Side-chain changes in a nanobody against an rRNA methyltransferase

The target was an rRNA (guanine-N2-)-methyltransferase from Micrococcales.

Target sequence, possibly one domain of the protein: MAKATRPTGDRVKESVFSALEARGLIEDSAVLDLFAGTGALGLESLSRGATSVILVEKDPEAHEICQKNSVQVLKTVQKIRPGTAVSNKNLDAFRYLKSATQVFDLVFLDPPYEFANSDLLNILASLRDLLSTGATVVIERSDKTGDLDQQDWLEVISDKKFGSTKVRIYRKI

Starting nanobody, numbered sequentially rather than by an antibody scheme: QLQLVESGGGLVQAGGSMRLSCAASRNVEGDTVGWHRQAPGKQRELVAKIYLEYTYYADSVKGRFTISRDNTKNTVYLQMNSLKVEDTAVYYCAAIVQGTADRYWGQGTQVTVSS

The predicted pose of the binder on its target:
């Protein structure tokens, strides 16, 4: 019997989270989803054992959906892991990073395809001091965007392609 | 902004006891406050945390360590009994603010357990 084909987004999410769980990178983590959309990546982290998730999204309509999803996920997670926290921020990623003072263990960067690589490098530069030692950064990009310039403070630990989507997982050295 | 200052670390013989304190810059009664530790060459690990009436302990410290909170002093304590050489680490206080999900760290305090 042939298996039903899963949507590409589901395959990416399953692969990323399998890789993160295999390395013990989700449990008890402080997570940032900097281009959260509806919260799929950040909220999956919460479901899998992250202690806190901050979801940043500048689009007001996507932000509202993300808030609704956060309420549903947190309701379930709080029953099994009291003290778990989620916050939804309706503002620009650069603005969030400029004011942020906490340290993250796991960061998702899934910017819109039109987001320039030079801007993404500026995001990474702003993020560097907000990352714990050995923190993980997951970057999702279209295969039609060029590769990011190598960063001497990031080590690639996974590099996979799913259709037209490239996903890299980095560790802060 | 929430500031956390650890104290109470130092040198202790195996089998001994020590109490760590985490003084917060404001009341943290409704926040999640915990202790983490990092031994040389090892990753930082969660040791214990407290949120309202709920507590959590890592398996390696259950029965030996007790976390508690004194809201009148804005302080969270880690009572460490029956200390082992393996408990040697820098101990960090961390808090998660429930309303914002922001996490704050203290500067850490060294605990050294000698045989």
């Amino acid at each position: 019997m042939a298996k039903a084909t899963r949507p590409t987004g589901d395959r990416v999410k399953e692969s990323v989270f399998s890789a993160l769980e295999a390395r013990g990178l989700i449990e008890d983590s402080a997570v940032l989803d900097l281009f959260a959309g509806t919260g799929a990546l950040g909220l999956e982290s919460l479901s899998r054992g992250a202690t806190s998730v901050i979801l940043v999204e500048k689009d007001p309509e996507a932000h509202e959906i993300c808030q609704k999803n956060s309420v549903q996920v947190l309701k379930t997670v709080q029953k099994i892991r009291p003290g778990t926290a989620v916050s939804n921020k309706n503002l620009d990623a650069f603005r969030y990073l400029k004011s942020a003072t906490q340290v993250f263990d796991l960061v998702f960067l899934d910017p819109p395809y039109e987001f320039a690589n030079s801007d993404l490098l500026n995001i990474l530069a702003s993020l560097r001091d907000l990352l714990s030692t050995g923190a993980t950064v997951v970057i999702e990009r279209s295969d039609k965007t060029g590769d990011l310039d190598q960063q001497d403070w990031l080590e690639v630990i996974s590099d996979k392609k799913f259709g037209s989507t490239k996903v890299r997982i980095y560790r802060k050295i | 902004q929430l500031q956390l200052v650890e104290s109470g670390g130092g040198l202790v013989q195996a089998g001994g006891s020590m109490r760590l304190s985490c003084a917060a810059s404001r009341n943290v009664e409704g926040d999640t406050v915990g202790w983490h530790r990092q031994a040389p060459g090892k990753q930082r690990e969660l040791v214990a945390k407290i949120y309202l009436e709920y507590t959590y302990y890592a398996d390696s410290v259950k029965g030996r360590f007790t976390i508690s909170r004194d809201n009148t002093k804005n302080t969270v304590y880690l009572q460490m009994n029956s200390l082992k050489v393996e408990d040697t680490a820098v101990y960090y206080c961390a808090a998660i603010v429930q309303g914002t999900a922001d996490r704050y760290w203290g500067q850490g305090t060294q605990v050294t357990v000698s045989s």

Every structure and binding outcome described here came from computational prediction, and none was measured.

The first mutant put arginine in place of the nanobody's Tyr51, in CDR2, and leucine in place of Ile96, in CDR3. Tyr51 had rested against the target's Pro82 and Gly83, and Ile96 against its Thr51 and Ser52. The predicted effect was strongly negative, and the nanobody could not be placed reliably. A proline-glycine loop may suit a flat ring better than a flexible, charged side chain, though either change could have been responsible.

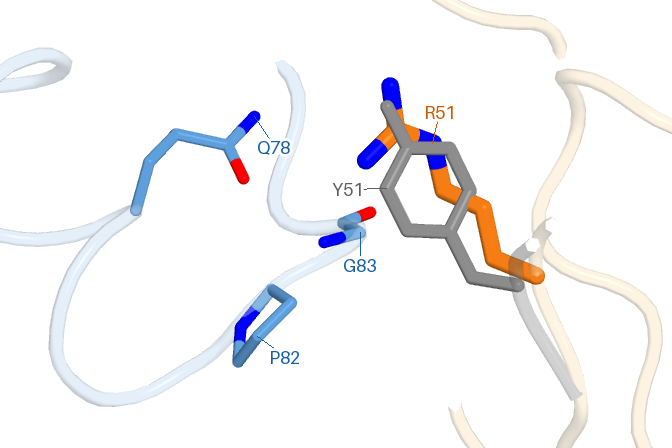
Arginine in place of Tyr51, overlaid on the reference pose near target Gln78, Pro82 and Gly83, with the old side chain gray, the new one orange and the target blue. These views use one predicted model apiece and draw its polar contacts as dashes; only those that persist from model to model count as bonds in the text.

With the starting design still the reference, the next mutant had threonine in place of Ile96 and aspartate in place of Thr100. Ile96 had touched target Thr51 and Ser52, while the backbone of Thr100 had hydrogen-bonded to target Ser87. This pair had a large negative predicted effect and gave no trustworthy pose. Making CDR3 more polar may have raised the cost of burying it.

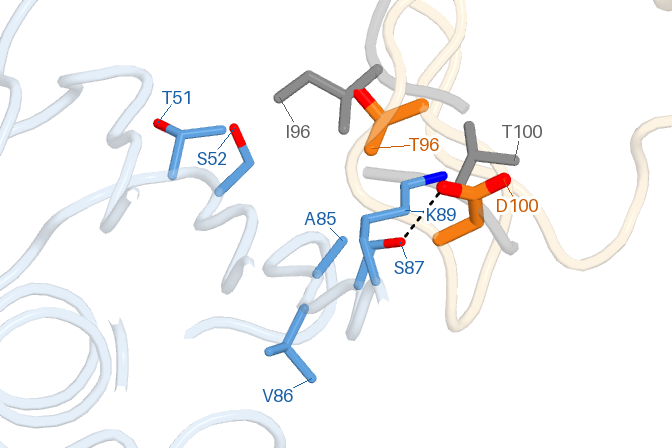
Threonine in place of Ile96 and aspartate in place of Thr100, with target Thr51, Ser52 and Ser87.

Leucine in place of Gln98 came with glutamate in place of Asp102, both in CDR3. Gln98 had lain against target Gly83 and hydrogen-bonded to its backbone, whereas Asp102 had only grazed target Ile54 and Gln102. The predicted effect was positive, and this mutant became the reference. Leu98 gave up the hydrogen bond but touched target Gly83 and Ala85, and Glu102 settled against target Gln102. The gain could have come from leucine's nonpolar surface, from the reach of glutamate's extra methylene, or from both.

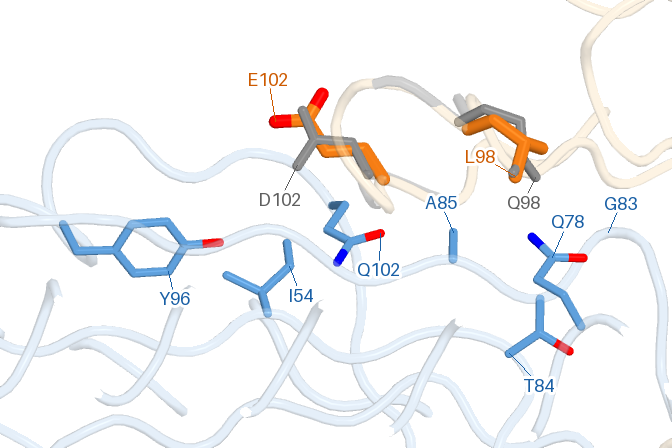
Leucine in place of Gln98 and glutamate in place of Asp102, with target Gly83, Ala85 and Gln102.

The next mutant carried phenylalanine in place of Tyr51 and leucine in place of Ala101. Tyr51 had covered target Pro82 and Gly83, and Ala101, in CDR3, had sat on the target strand formed by Ala85, Val86 and Ser87. The predicted effect was sharply negative, with no dependable placement. Leucine may have been too bulky for the space beside the strand, although the missing tyrosine hydroxyl could also have mattered.

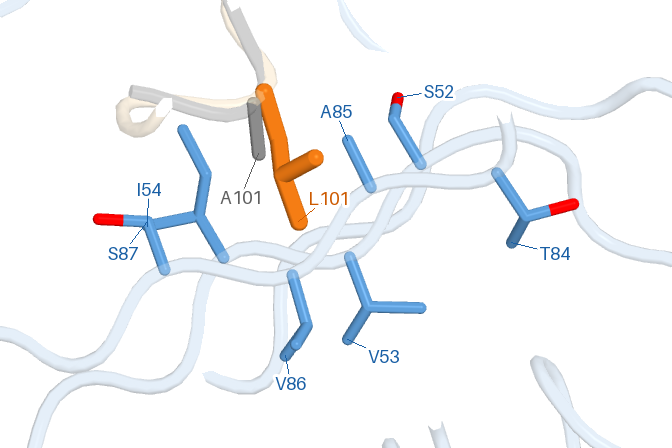
Leucine in place of Ala101, overlaid on the reference pose beside target Ala85, Val86 and Ser87.

Tryptophan in place of Val97 was paired with glutamine in place of Leu98. Val97 had just brushed target Ala85, and Leu98 had touched target Gly83 and Ala85. Here the predicted effect was positive, so the new reference carried Trp97, Gln98 and the earlier Glu102. Gln98 regained its hydrogen bond to the target's Gly83 backbone, Trp97 made no lasting target contact, and the nanobody's Ile96 lost touch with target Ser52. The restored bond may have helped, or tryptophan may have shaped CDR3 indirectly, but the contacts did not settle which.

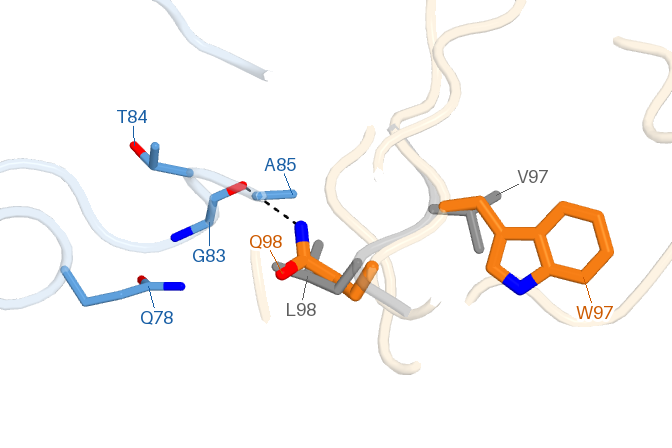
Tryptophan in place of Val97 and glutamine in place of Leu98, with target Gly83, Thr84 and Ala85.

Next came leucine in place of Ile96 and histidine in place of Arg103. Ile96 had leaned on target Thr51. Arg103, also in CDR3, had formed a salt bridge with target Asp105, touched target Ala30 and hydrogen-bonded to the backbone of target Asp28. The predicted effect was strongly negative. The nanobody adopted another pose, with Leu96 against target Ser52, Ile54 and Ala85 through Ser87, and His103 without a stable partner. Histidine, shorter and mostly neutral, probably could not replace arginine's reach and charge.

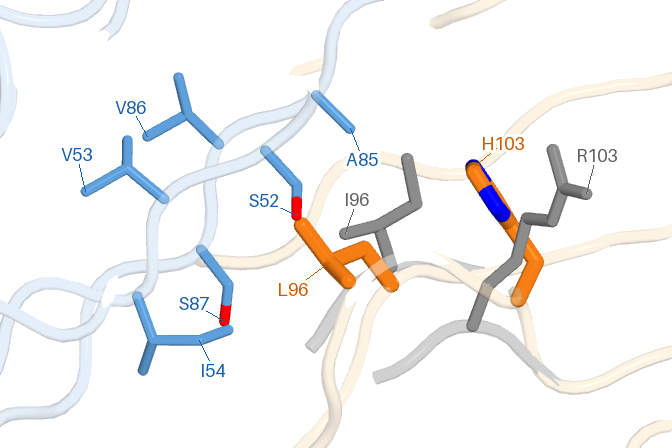
Leucine in place of Ile96 and histidine in place of Arg103, with the reference overlaid on the mutant's pose near target Ser52, Ile54 and Val86.

Another mutant combined tyrosine in place of Gln98 with leucine in place of Arg103. The glutamine had bonded to target Gly83, and the arginine had engaged target Asp28, Ala30 and Asp105. A large negative predicted effect followed, and no convincing pose emerged. Leucine cannot form a salt bridge, and a rigid tyrosine was unlikely to reproduce glutamine's hydrogen bond.

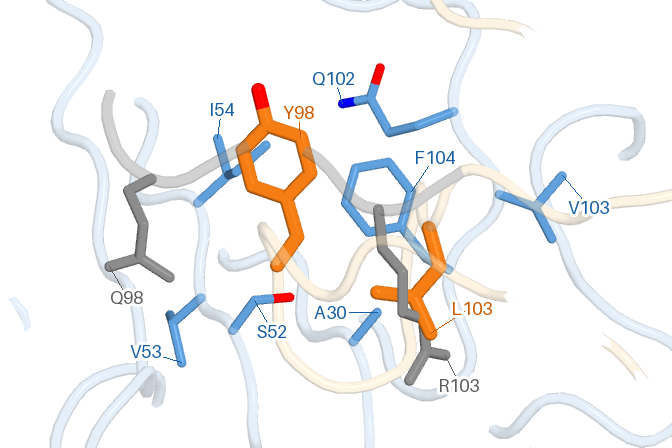
Tyrosine in place of Gln98 and leucine in place of Arg103, overlaid on the reference pose near target Ala30, Ile54 and Gln102.

In CDR2, leucine went in place of both Tyr51 and Tyr54. Both rings had lain against target Pro82, with Tyr51 also reaching target Gly83. The predicted effect was heavily negative. The pose shifted, and neither leucine kept a consistent hold on the target. Aromatic faces often stack well on proline, which suggested that hydrophobicity alone was not enough here.

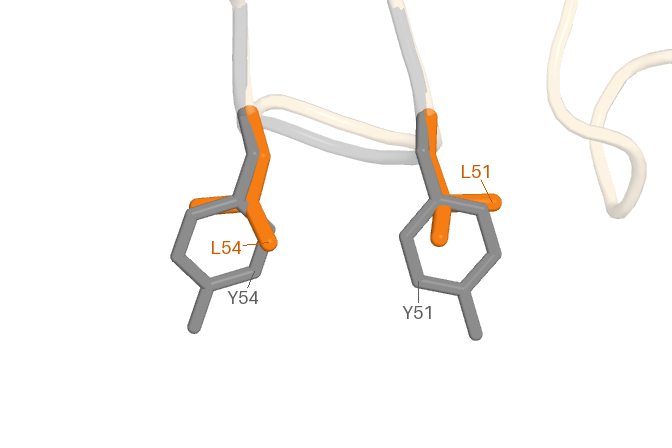
Leucine in place of both Tyr51 and Tyr54, with the reference overlaid on the mutant's pose.

Isoleucine in place of Tyr54 was then tried with phenylalanine in place of Ala101. The old residues had met target Pro82 and the target's Ala85 to Ser87 strand, respectively. Together the changes had a strongly negative predicted effect. In a different pose, Ile54 touched target Val71 and Lys75, and Phe101 touched target Val103. A large ring may have pushed CDR3 off the strand just as CDR2 lost part of its grip.

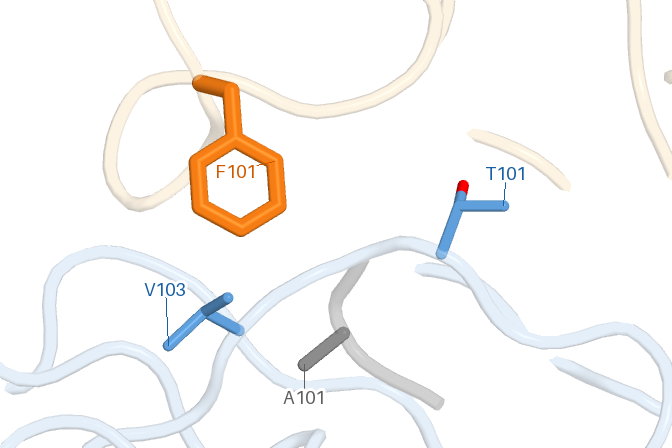
Phenylalanine in place of Ala101, with the reference overlaid on the mutant's pose near target Thr101 and Val103.

The same positions next received leucine in place of Tyr54, the neighbor of target Pro82, and tyrosine in place of Ala101, which had faced target Ala85 through Ser87. Again the predicted effect was steeply negative, this time without a reliable pose. Crowding at the strand and the loss of a ring on the proline both remained plausible causes.

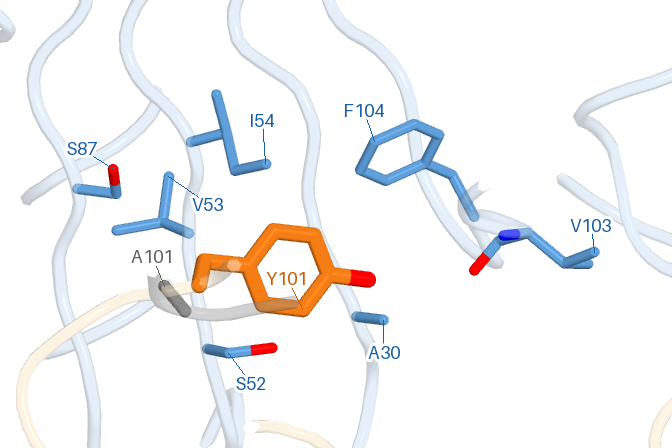
Tyrosine in place of Ala101, with target Ser52, Ile54 and Ser87.

Phenylalanine in place of Tyr51 returned alongside glycine in place of Gln98. Both old residues had contacted target Gly83, and the tyrosine also target Pro82. The predicted effect was negative by a wide margin. The nanobody sat differently, with Phe51 on target Ser70, Val71, Leu74 and Val86, and Gly98 only skimming target Thr51 and Ser52. Glycine removed a hydrogen-bonding side chain and probably loosened CDR3, so the tyrosine hydroxyl could not be singled out.

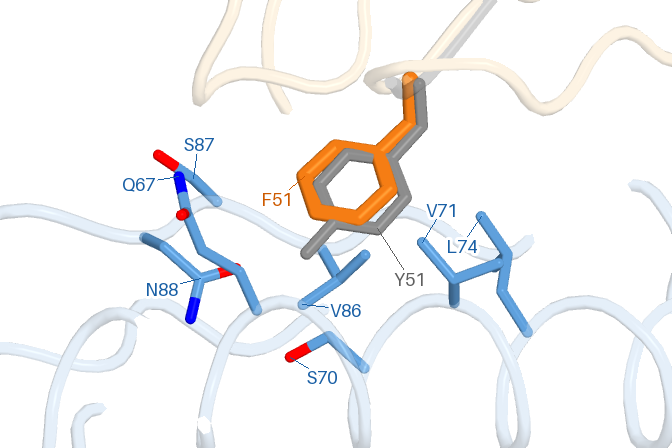
Phenylalanine in place of Tyr51, with the reference overlaid on the mutant's pose near target Ser70, Val71, Leu74 and Val86.

The following mutant had glycine in place of Ile96 and serine in place of Thr100. Ile96 had rested on target Thr51, while Thr100 in this reference made only glancing contact with target Ile54 and Ser87. The predicted effect proved strongly negative, and the placement was uncertain. Both changes removed branched side chains, which may have left CDR3 too flexible.

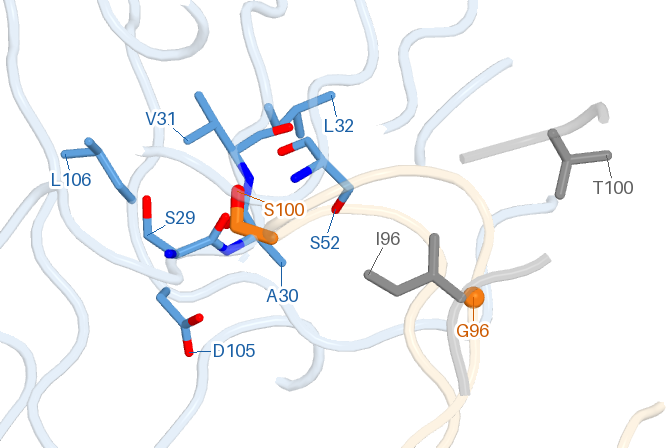
Glycine in place of Ile96 and serine in place of Thr100, overlaid on the reference pose near target Ala30, Ser52 and Asp105.

Methionine was then put in place of both Tyr51 and Thr100. The former had covered target Pro82 and Gly83, and the latter had lightly touched target Ile54 and Ser87. The result was a large negative predicted effect, with no credible pose. A flexible methionine was probably a poor substitute for the flat ring, though its role at position 100 was unresolved.

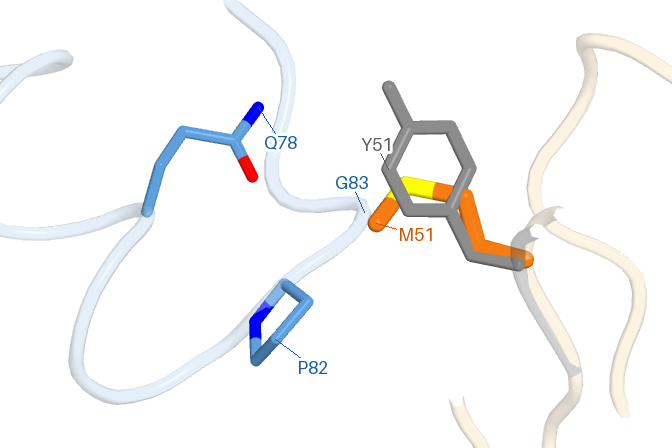
Methionine in place of Tyr51, overlaid on the reference pose near target Gln78, Pro82 and Gly83.

Tryptophan in place of Thr32, in CDR1, came with aspartate in place of Glu102. Thr32 had hydrogen-bonded to the backbone of target Gly83, and Glu102 had lain against target Gln102. The predicted effect was sharply negative, and the nanobody found no well-defined position. Tryptophan may have crowded the target loop, while the shorter aspartate had made only faint contact in the starting design.

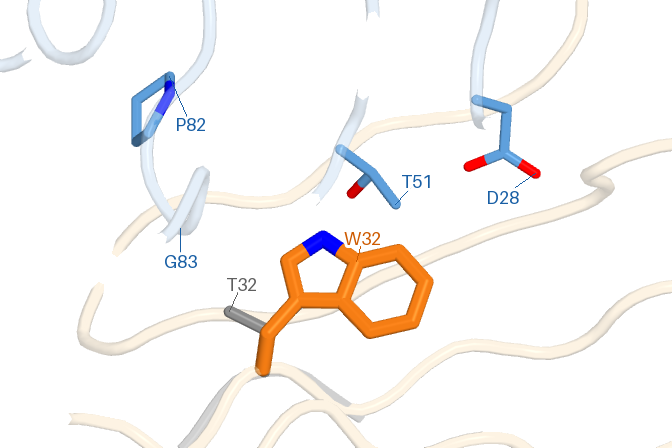
Tryptophan in place of Thr32, overlaid on the reference pose near target Thr51, Pro82 and Gly83.

Asparagine in place of Thr32 was combined with threonine in place of Ile96, altering the partners of target Gly83 and Thr51, respectively. The predicted effect was negative, though less severely so. Asn32 kept the backbone hydrogen bond and pressed against target Gly83, and Thr96 still touched target Thr51. The nanobody's Lys49 and Arg103 even gained salt bridges to target Asp28, and Arg103 reached target Thr51. These contacts did not explain the decline, a reminder that added contacts need not improve predicted binding.

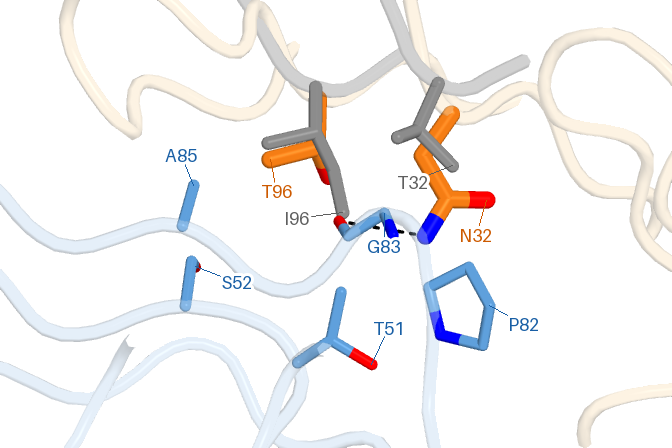
Asparagine in place of Thr32 and threonine in place of Ile96, with target Thr51, Pro82 and Gly83.

Glutamine in place of Tyr51 accompanied arginine in place of Gln98. The tyrosine had sat on target Pro82 and Gly83, and Gln98 had bonded to the latter's backbone. For this pair the predicted effect was strongly negative, leaving no reliable pose. Losing a ring and adding a charge probably suited this uncharged pair of target residues poorly.

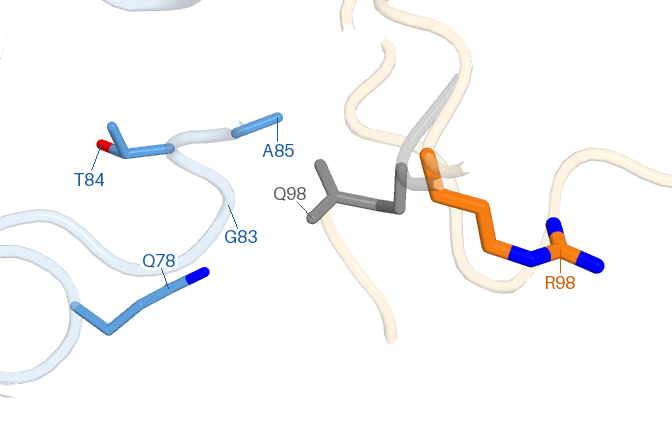
Arginine in place of Gln98, overlaid on the reference pose near target Gly83, Thr84 and Ala85.

Valine went in place of both Thr100, which had grazed target Ile54 and Ser87, and Ala101, which had nestled against target Ala85 through Ser87. The predicted effect was heavily negative. The pose changed, and neither valine held a steady contact with the target. Even valine may have been too large at position 101, consistent with the leucine, phenylalanine and tyrosine mutants.

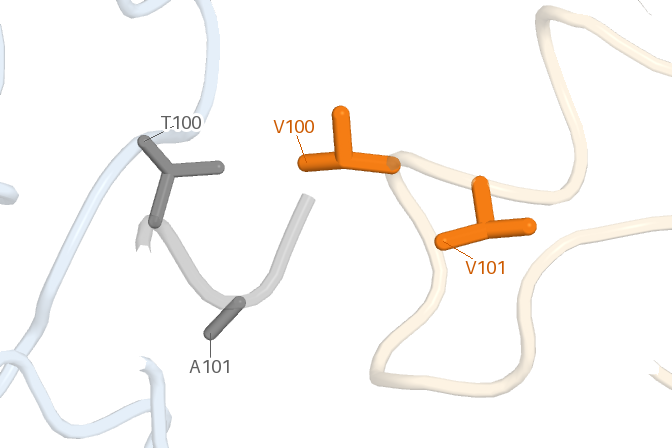
Valine in place of both Thr100 and Ala101, with the reference overlaid on the mutant's pose.

The best design overall was the fifth mutant, which differed from the start by tryptophan in place of Val97 and glutamate in place of Asp102. Relative to the start, their combined predicted effect was strongly positive, and the interface was modelled with confidence.

Its sequence: QLQLVESGGGLVQAGGSMRLSCAASRNVEGDTVGWHRQAPGKQRELVAKIYLEYTYYADSVKGRFTISRDNTKNTVYLQMNSLKVEDTAVYYCAAIWQGTAERYWGQGTQVTVSS

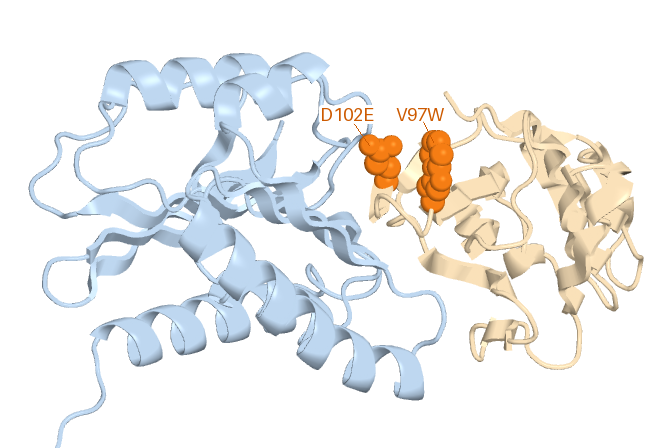
The whole final complex, with the target pale blue, the nanobody pale orange and the side chains that differ from the start as orange spheres.

The predictions favored a nanobody that held the target's Pro82 and Gly83 with tyrosine rings at positions 51 and 54, while Thr32 and Gln98 offered neutral hydrogen bonds to that loop's backbone. Leucine was also tolerated at 98. In CDR3 they favored isoleucine at 96 against target Thr51, a small alanine at 101 against the target's Ala85 to Ser87 strand, and arginine at 103 for target Asp28, Ala30 and Asp105. Glutamate at 102 reached target Gln102, and tryptophan at 97 accompanied it without a steady contact of its own. The framework's His36 and Leu46 also met target Asp28.

Because changes came in pairs, each single-position preference remained an inference. Taken together, the predictions argued against replacing the CDR2 tyrosines, enlarging Ala101, putting bulk at position 32, introducing glycine at 96 or 98, or giving up the long, positive side chain of Arg103.